Fitting an antibody to a helix and loop of an FMN-binding protein

The site on this FMN-binding protein posed a problem of mixed chemistry. A short helix and an acidic loop placed nonpolar side chains among charges and backbone groups, so an antibody Fv had to cover the former without stripping the latter of hydrogen-bond partners. All structures and binding outcomes here were predicted by computation, not measured.

Target sequence: MGTLRWLPLALAAPALVQAAQFATLDEAAKRAFPEATAWRDQLVQATADDIKALAALGGATPRTSTWRALVALKGEQVLGVIVADAVVGKFELIDYAVAVGSDGHVRSIEVLNYRESHGYEIKLPAWRKQFVGKDARAPLRIGDDIANISGATLSCTHVTDGVRHIVALLERLHASGRL

Starting Fv: VH: QVQLVQSGAEVKKPGSSVKVSCKASGGSVSDYAFSWVRQAPGQGLEWMGWIVHRYGLFNYAQKFQGRVIITADESSNTAYMELNSLKSEDTAVYYCAKGGDVDDEDFLFGNNDYLEIWGQGTMVTVSS VL: DIVLTQTPLSLPVSLGDQASISCRSSQSLLDSDGINYLHWYLQKPGQSPKLLIYKASNRASGVPDRFSGSGSGTDFTLKISRVEAEDLGVYFCSQSDKTIRITFGAGTKLELK

Structure prediction before any mutation:
């Protein structure tokens, strides 16, 4: 005579892809502005009108209206700003930074955290170097002025869209005296 | 000295595809960028796209997006250009050309600066 | 895309003449690194194009010194100080951005009068 026993249902946790932290915002800032002698924390804030304007540039609507940034200083001179942002790659967030000089030109981009097993080739210096010198008037589009990476199309496309939004936002803020 | 030898002439029907090969010697396909350029009879040069095989980087001219596939195979040291959905206006000589050498520091400048060495060309005729 | 406009489209010459070919770009080709990404090619009858001048003014290997390139920004010139028979053919200017797209001018045919 057997007894019926309840076995607990074990819920298997989904396998998590190990996140890779490639850099902190502070590390990326120092590489982007090596001549800086001081830094100022800054919140970059967008209005609803700003968000609408960015969405009109294509790509996913920005996930936030507020970005953490660091302003690079040399004495009293503002050298530029580095902005932390995040976009979805295929499934997970990609944390990256966009450094823009006071002249409105991109100095660099860097991948800060990557959380997927594929598409991490966007961290390669060769791919990131394509953004150097771009400004708000540049297309900043895969297949136009930014080359793709085979096997990394979603990550390339979404980071490129994010850079286009940040560069355009900074231009809008500068033009209206808000930055 | 790098040399580029292309596959022979082809005659194709409209709606078909062609795949032109470009075999490199005197260097590896991973050491430099490749472009494909075509020239219709009596016409100028038209850039189709490039590849930097070492890093998986590529780009295509907008006109050819969705129809062209540019690849390379390191084991055979050969670059390829495939053009799909052929039309009579695709009748042209197709050239492969080597850009500058790929360097970890300057690879993007090497692949798009200028086309140093050209293959002999491959005539592709598209006729019904 | 950047548009390159070559003039003239046809240039009849006598051997020994000086020849000058213009290429104008719809956008500046002077990059932030101080380099002009404008190149010149010669295609002789029945042959593949051959690199002649790179980065506005540098002669490719084996190119005679009678060829010179000049210009910056949007306006570029190729000069041949004394035209020889082997110089006949079609000259193309070309631009590259550092990373993405190449375009060509329509060509200038250098031919005997």
């Amino acid at each position: 005579m057997g007894t019926l026993r309840w076995l607990p249902l074990a819920l298997a946790a989904p396998a998590l892809v190990q996140a890779a932290q490639f850099a902190t915002l502070d590390e990326a800032a120092k590489r982007a502005f090596p001549e800086a002698t001081a830094w100022r924390d800054q919140l970059v804030q967008a209005t609803a009108d700003d968000i609408k304007a960015l969405a009109a540039l294509g790509g996913a609507t920005p996930r936030t209206s507020t970005w953490r940034a660091l302003v690079a200083l040399k004495g009293e001179q503002v050298l530029g700003v580095i902005v932390a942002d995040a976009v979805v790659g295929k499934f997970e967030l990609i944390d990256y930074a966009v450094a823009v000089g006071s002249d409105g030109h991109v100095r660099s981009i860097e991948v800060l955290n990557y959380r997927e097993s594929h598409g991490y080739e966007i961290k390669l210096p060769a791919w990131r170097k394509q953004f150097v010198g771009k400004d708000a008037r540049a297309p900043l589009r895969i297949g136009d002025d930014i080359a793709n990476i085979s096997g990394a199309t979603l990550s390339c496309t979404h980071v490129t869209d994010g850079v286009r939004h940040i560069v355009a936002l900074l231009e809008r803020l500068h033009a209206s005296g808000r930055l | 000295q790098v040399q580029l030898v292309q596959s022979g002439a082809e005659v194709k029907k409209p709606g078909s595809s062609v795949k032109v090969s470009c075999k490199a010697s005197g260097g590896s396909v991973s050491d430099y960028a490749f472009s494909w350029v075509r020239q219709a009879p009596g016409q100028g040069l038209e850039w189709m796209g490039w590849i930097v095989h070492r890093y998986g980087l590529f780009n295509y001219a907008q006109k050819f997006q969705g129809r062209v596939i540019i690849t390379a195979d390191e084991s055979s040291n050969t670059a390829y250009m495939e053009l799909n959905s052929l039309k009579s206006e695709d009748t042209a000589v197709y050239y492969c050309a080597k850009g500058g050498d790929v360097d970890d520091e300057d690879f993007l400048f090497g692949n798009n600066d200028y086309l140093e060495i050209w293959g002999q060309g491959t005539m592709v005729t598209v006729s019904s | 895309d950047i548009v390159l406009t070559q003039t003239p489209l046809s240039l009849p010459v006598s051997l020994g003449d000086q020849a000058s070919i213009s290429c104008r770009s719809s956008q500046s080709l002077l990059d932030s690194d101080g380099i002009n990404y404008l190149h010149w090619y010669l295609q002789k009858p029945g042959q593949s194009p051959k690199l002649l001048i790179y980065k506005a003014s540098n002669r490719a290997s084996g190119v005679p010194d009678r060829f010179s390139g000049s210009g910056s920004g949007t306006d570029f010139t190729l000069k041949i100080s004394r035209v020889e028979a082997e110089d006949l053919g079609v000259y193309f200017c070309s631009q590259s951005d550092k990373t993405i797209r190449i375009t060509f001018g329509a060509g200038t045919k250098l031919e005997l009068k």

Numbering runs sequentially along each chain. Antibody residues are labelled heavy or light, and all others belong to the target. Each trial was compared with the template, the best design up to that point.

1. Heavy Phe107Trp enlarged a CDR-H3 ring that rested on Ala126 of the helix. Predicted binding was essentially unchanged, and the template stood. The indole retained that contact, reached Gln130 and hydrogen-bonded to the Ala126 backbone, but these additions brought no evident net benefit.

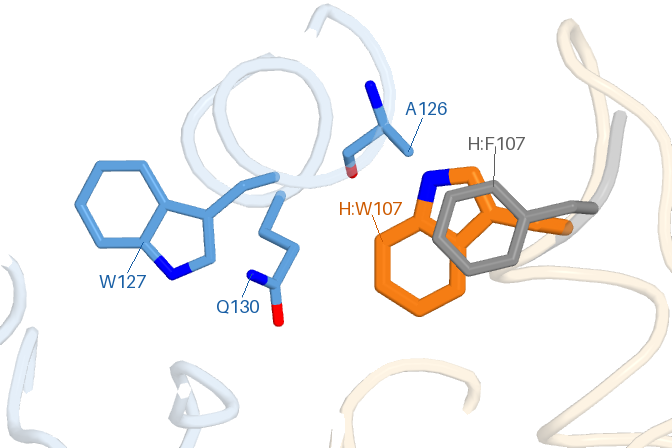
Heavy Phe107Trp near Ala126, Trp127 and Gln130, with the old side chain gray, the new one orange and target residues blue. Each close-up shows one of several predicted models, with close polar atoms joined by dashes; the text goes by what most predictions agree on, which may be fewer bonds.

2. Heavy Leu108Asp replaced a CDR-H3 leucine that only grazed Lys129 and Gln130. The substitution was predicted to improve binding and entered the template. The aspartate made no steady contact, but heavy Tyr55 now lay against Leu124 and heavy Leu57 against Trp127. A small, charged residue may have suited this peripheral position and let the neighboring loop settle closer.

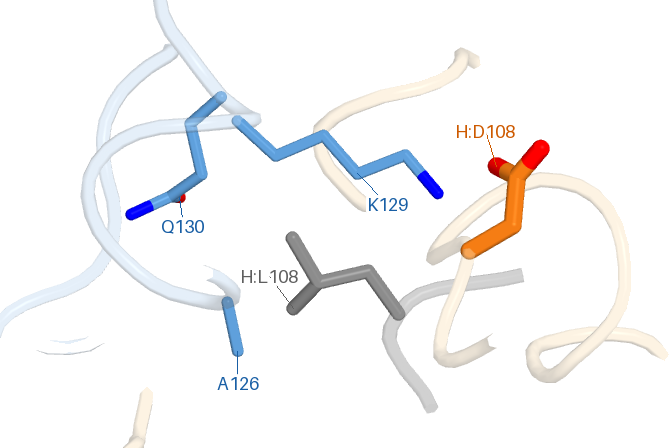
Heavy Leu108Asp with Ala126, Lys129 and Gln130.

3. Heavy Asn112Tyr altered a CDR-H3 residue with no stable target contact. Expected affinity stayed about level, so the template was kept. The tyrosine also remained clear of the target, although light Lys98 gained a backbone hydrogen bond to Lys134.

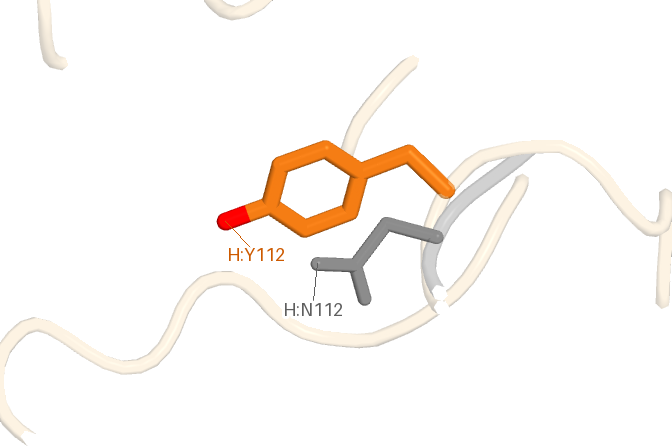
Heavy Asn112Tyr, with no target residue close enough to draw.

4. Heavy Leu57Asn put an amide in place of the CDR-H2 side chain nestled against Trp127 and Ile149. It was predicted to impair binding severely and was discarded. No reliable binding arrangement emerged. Asparagine approaches leucine in size, so the likely fault was polarity against two hydrophobic partners.

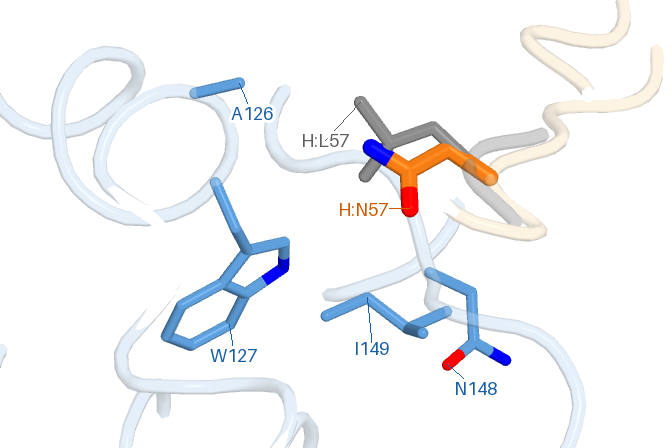
Heavy Leu57Asn laid onto the template's pose, with Ala126, Trp127, Asn148 and Ile149.

5. Heavy Asp108Tyr exchanged the aspartate, which had no steady partner, for an aromatic ring. This was expected to hurt, and aspartate stayed. The tyrosine merely brushed Lys129, while heavy Phe109 picked up Ala126. Like the original leucine, it probably presented nonpolar surface where little could be buried.

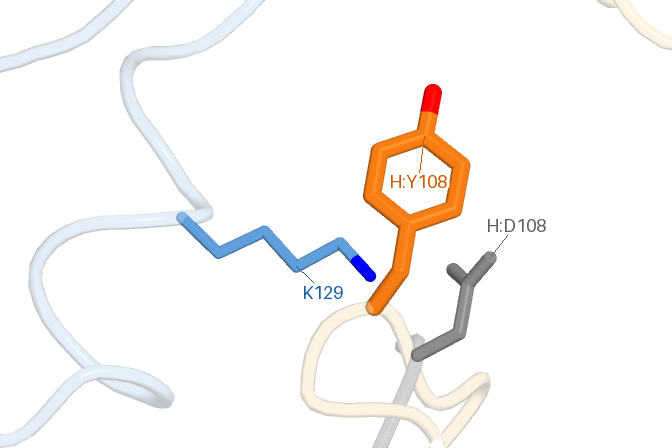
Heavy Asp108Tyr beside Lys129.

6. Heavy Ala33Leu added bulk at a CDR-H1 position that did not engage the target. The variant was expected to enhance affinity and became the template. The leucine made no lasting contact either, yet heavy Asn59 gained a hydrogen bond to the Gly143 backbone and heavy Asp106 a salt bridge with Lys129. Firmer packing beneath the binding loops was one possible explanation.

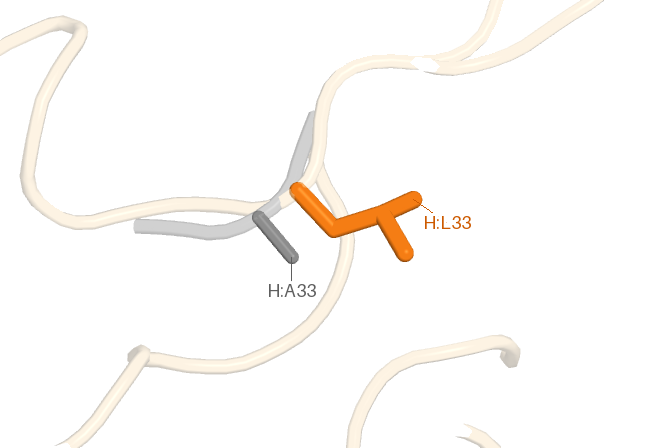
Heavy Ala33Leu, with no target residue in drawing range.

7. Heavy Glu105Asp shortened an acidic CDR-H3 side chain that lightly touched Pro125 and Ala126. It was predicted neither to help nor to hurt, and glutamate remained. The aspartate lost those marginal contacts, which apparently contributed little in this template.

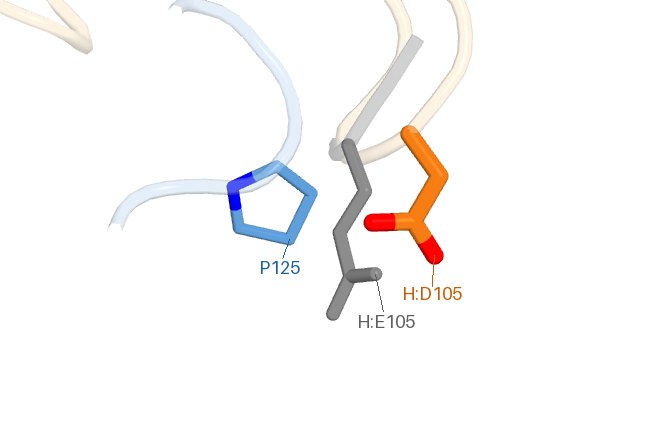
Heavy Glu105Asp near Pro125.

8. Heavy Leu115Phe was combined with light Ile100Thr. The leucine had no steady contact, whereas the CDR-L3 isoleucine lay along Gly143 through Ala147 and shared a backbone hydrogen bond with Asp144. Together they were predicted to improve binding, and both were carried forward. The phenylalanine stayed off the target. The threonine touched Ala147 and hydrogen-bonded to the Asp144 backbone, to which heavy Asn59 also shifted from Gly143. A small hydroxyl side chain plausibly suited this polar loop, but neither substitution was tested alone.

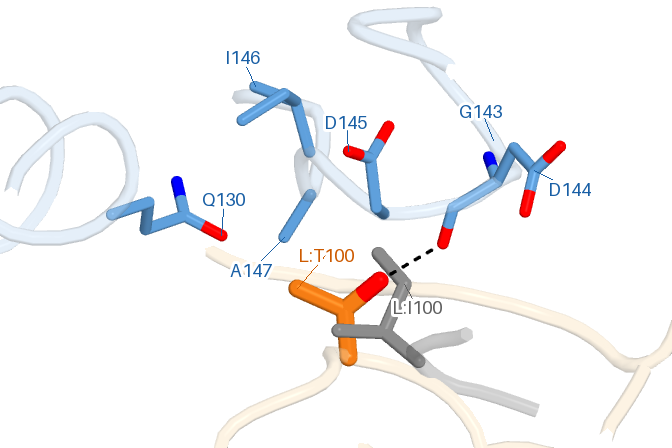
Light Ile100Thr with Gln130 and the loop from Gly143 to Ala147.

9. Heavy Gly56Asp and heavy Phe58Thr changed two CDR-H2 residues whose backbones paired with those of Ser150 and Asn148, respectively. The phenylalanine ring also covered both residues. A large reduction in affinity was expected, and the pair was rejected. The complex could not be placed with confidence. Adding a side chain at the glycine, removing the ring, or both may have upset the backbone pairing.

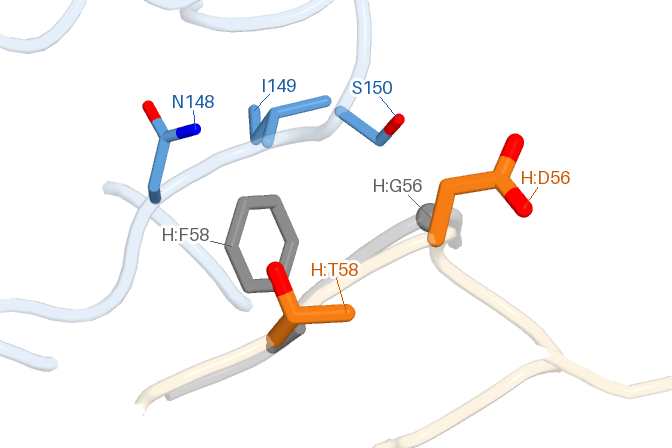
Heavy Gly56Asp and heavy Phe58Thr with Asn148, Ile149 and Ser150.

10. Heavy Phe58Tyr, at the ring covering Asn148 and Ser150, accompanied heavy Asn59Leu, at the amide that touched Gly143 and Ala147 and bonded to the Asp144 backbone. The combination was predicted to impair binding, leaving the template unchanged. The tyrosine preserved the old contacts and added a hydrogen bond to Asn148. The leucine kept its packing but could not hydrogen-bond through its side chain, and light Arg101 replaced light Thr100 at the Asp144 backbone. Losing the amide was a plausible, though unproven, cause.

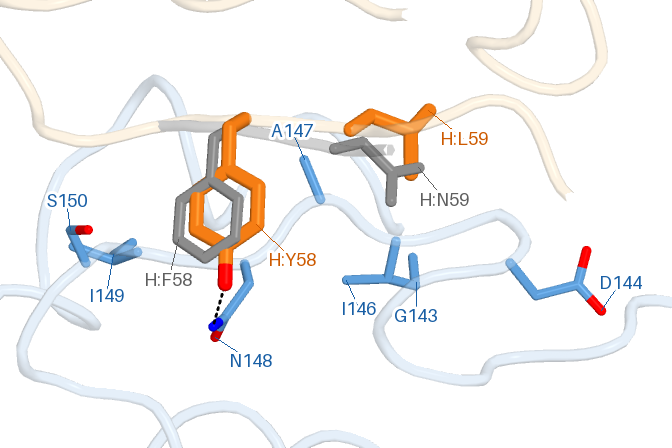
Heavy Phe58Tyr and heavy Asn59Leu with Gly143, Asp144 and Ile146 through Ser150.

11. Heavy Gly56Tyr, at the glycine paired with Ser150, came with light Arg101Ser, which removed an arginine lying against Asp144 and bonded to the Gly143 backbone. These were expected to hurt badly and were dropped. The tyrosine maintained the backbone pairing and reached Glu121, but the serine scarcely met Asp144, and heavy Asn59 lost its bond there. Removing a positive charge beside the acidic loop may have mattered, although the tyrosine's share could not be separated.

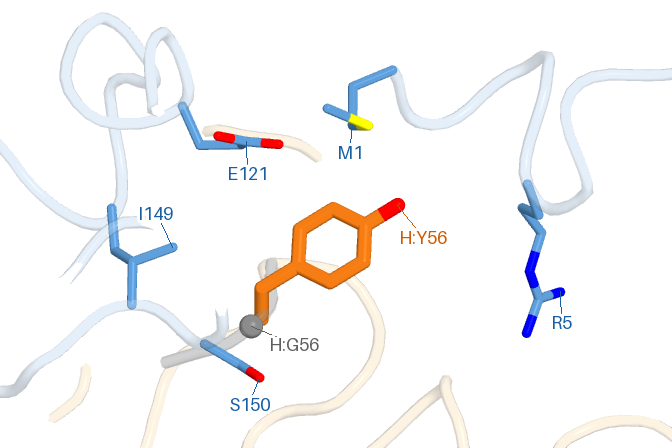
Heavy Gly56Tyr near Met1, Arg5, Glu121, Ile149 and Ser150, with the template laid onto the variant's pose.

12. Heavy Leu57Tyr and heavy Phe58Leu replaced the side chains that met Trp127 and Ile149, and Asn148 and Ser150, respectively. Binding was predicted to be greatly impaired, and neither was adopted. No dependable model of the complex resulted. Both positions remained largely hydrophobic, which suggested that shape also mattered at one or both.

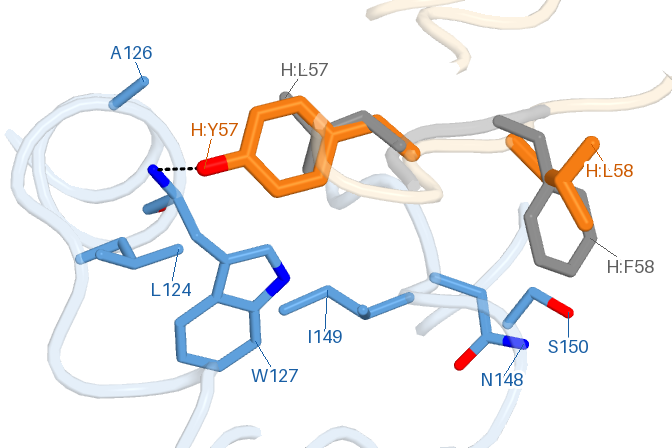
Heavy Leu57Tyr and heavy Phe58Leu with Leu124, Ala126, Trp127 and Asn148 through Ser150.

13. Heavy Asp104Tyr changed a residue that skimmed Pro125, while light Arg101Asp reversed the charge beside Gly143 and Asp144. The pair was expected to reduce affinity sharply and was set aside. The antibody's position on the target became uncertain. Repulsion from Asp144 and Asp145 was a reasonable inference, but the tyrosine could also have contributed.

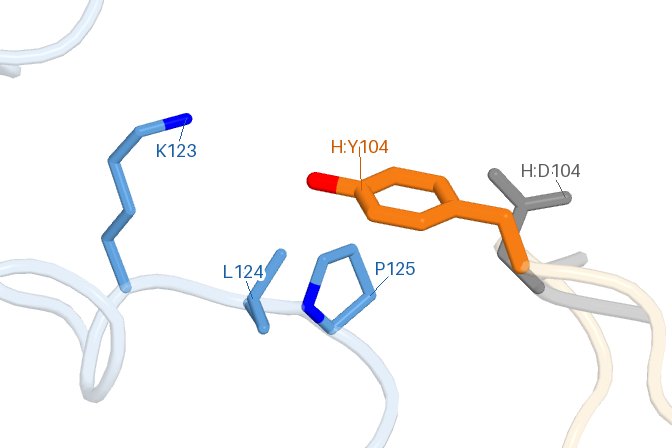
Heavy Asp104Tyr with Lys123, Leu124 and Pro125.

14. Heavy Asp106Ser altered a residue that by now only grazed Lys129, and light Thr100His replaced the threonine touching Ala147 and bonded to the Asp144 backbone. Expected affinity was reduced, so the template held. The serine still brushed Lys129, whereas the histidine had no steady contact. The imidazole may have fitted the loop poorly, though the lost negative charge was another candidate.

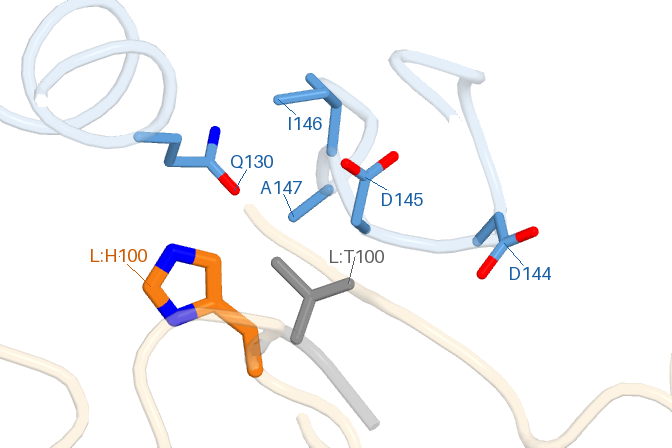
Light Thr100His with Gln130 and Asp144 through Ala147.

15. Heavy Asn112Tyr returned alongside heavy Asp113Leu, both at CDR-H3 positions without stable target contacts. The pair was predicted to help and joined the template. Neither new residue engaged the target, but heavy Glu105 now met Leu124 and formed a backbone hydrogen bond with Ala126, while heavy Asp106 rested on Pro125. The loop had probably been reshaped. Because the tyrosine alone was neutral in an earlier template, the leucine or the combination may have been responsible.

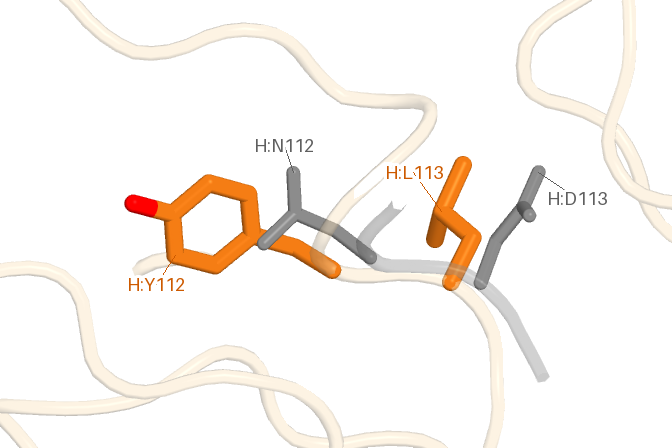
Heavy Asn112Tyr and heavy Asp113Leu, with no target residue near enough to show.

16. Heavy Asn111Tyr introduced a ring at the adjacent position, which also lacked a steady partner. No appreciable change in binding was predicted, and asparagine was retained. The tyrosine likewise found nothing on the target to hold.

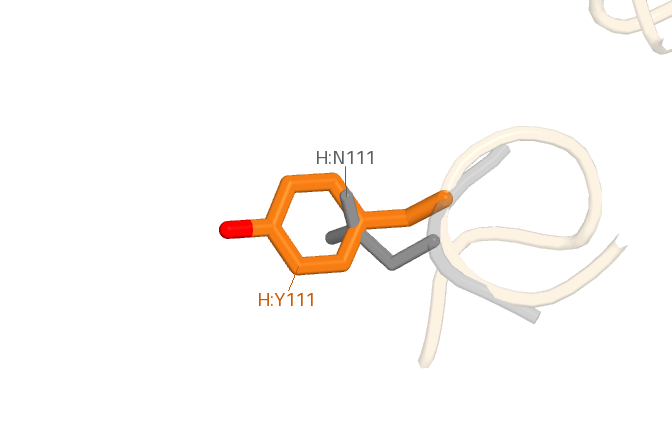
Heavy Asn111Tyr, with no target residue close enough to appear.

17. Heavy His53Pro changed a CDR-H2 residue with no lasting contact, and heavy Phe109Leu replaced a CDR-H3 ring lying on Gln130. They were expected to reduce affinity and were not kept. The leucine still met Gln130, heavy Tyr55 reached Ala126, and heavy Phe107 gained a backbone hydrogen bond to Lys129. However, the contacts acquired in trial 15 disappeared, suggesting that one or both substitutions had shifted CDR-H3.

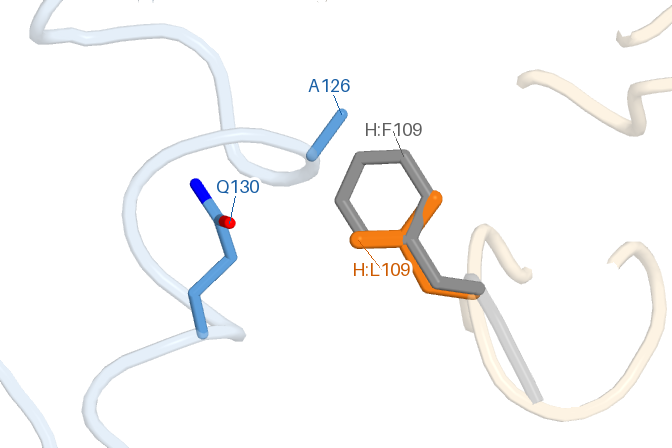
Heavy Phe109Leu with Ala126 and Gln130.

The best design was the template from trial 15, which had a confidently modelled interface and was predicted to bind far better than the starting Fv. It carried heavy Ala33Leu, Leu108Asp, Asn112Tyr, Asp113Leu and Leu115Phe, together with light Ile100Thr.

Final Fv: VH: QVQLVQSGAEVKKPGSSVKVSCKASGGSVSDYLFSWVRQAPGQGLEWMGWIVHRYGLFNYAQKFQGRVIITADESSNTAYMELNSLKSEDTAVYYCAKGGDVDDEDFDFGNYLYFEIWGQGTMVTVSS VL: DIVLTQTPLSLPVSLGDQASISCRSSQSLLDSDGINYLHWYLQKPGQSPKLLIYKASNRASGVPDRFSGSGSGTDFTLKISRVEAEDLGVYFCSQSDKTTRITFGAGTKLELK

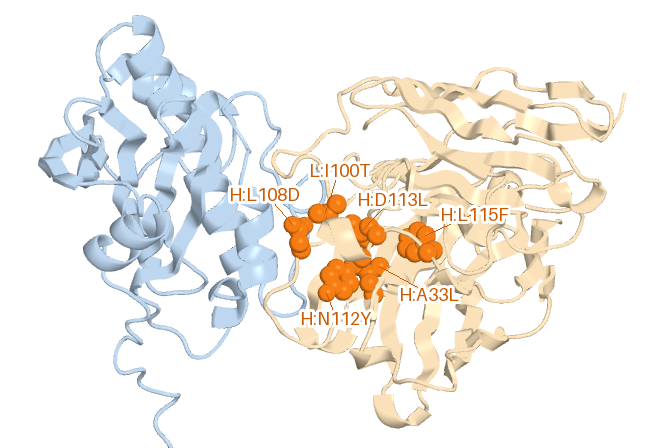
The final complex, with the target pale blue, the antibody pale orange and side chains that differ from the start as orange spheres.

The predictions favored a CDR-H2 that paired its backbone with Asn148 and Ser150, with heavy Leu57 against Trp127 and Ile149, heavy Tyr55 on Leu124 and heavy Trp50 on Ala147. The best design kept compact heavy Gly56 and aromatic heavy Phe58, although these were only ever changed in pairs of substitutions. At the acidic loop, the preferred partners were polar: the amide of heavy Asn59, small light Thr100, which finally rested on Gln130, and positive light Arg101, which formed a salt bridge with Asp144. On the helix, heavy Phe107 and Phe109 covered Ala126 and Gln130, heavy Glu105 bonded to the Ala126 backbone, and heavy Asp106 paired with Lys129.

The predictions argued against a polar side chain at heavy position 57 and bulky nonpolar ones at heavy position 108, and, less directly, against losing the charge of light Arg101. Five of the six retained substitutions made no steady target contact, so the residues that support and shape the loops also deserved attention.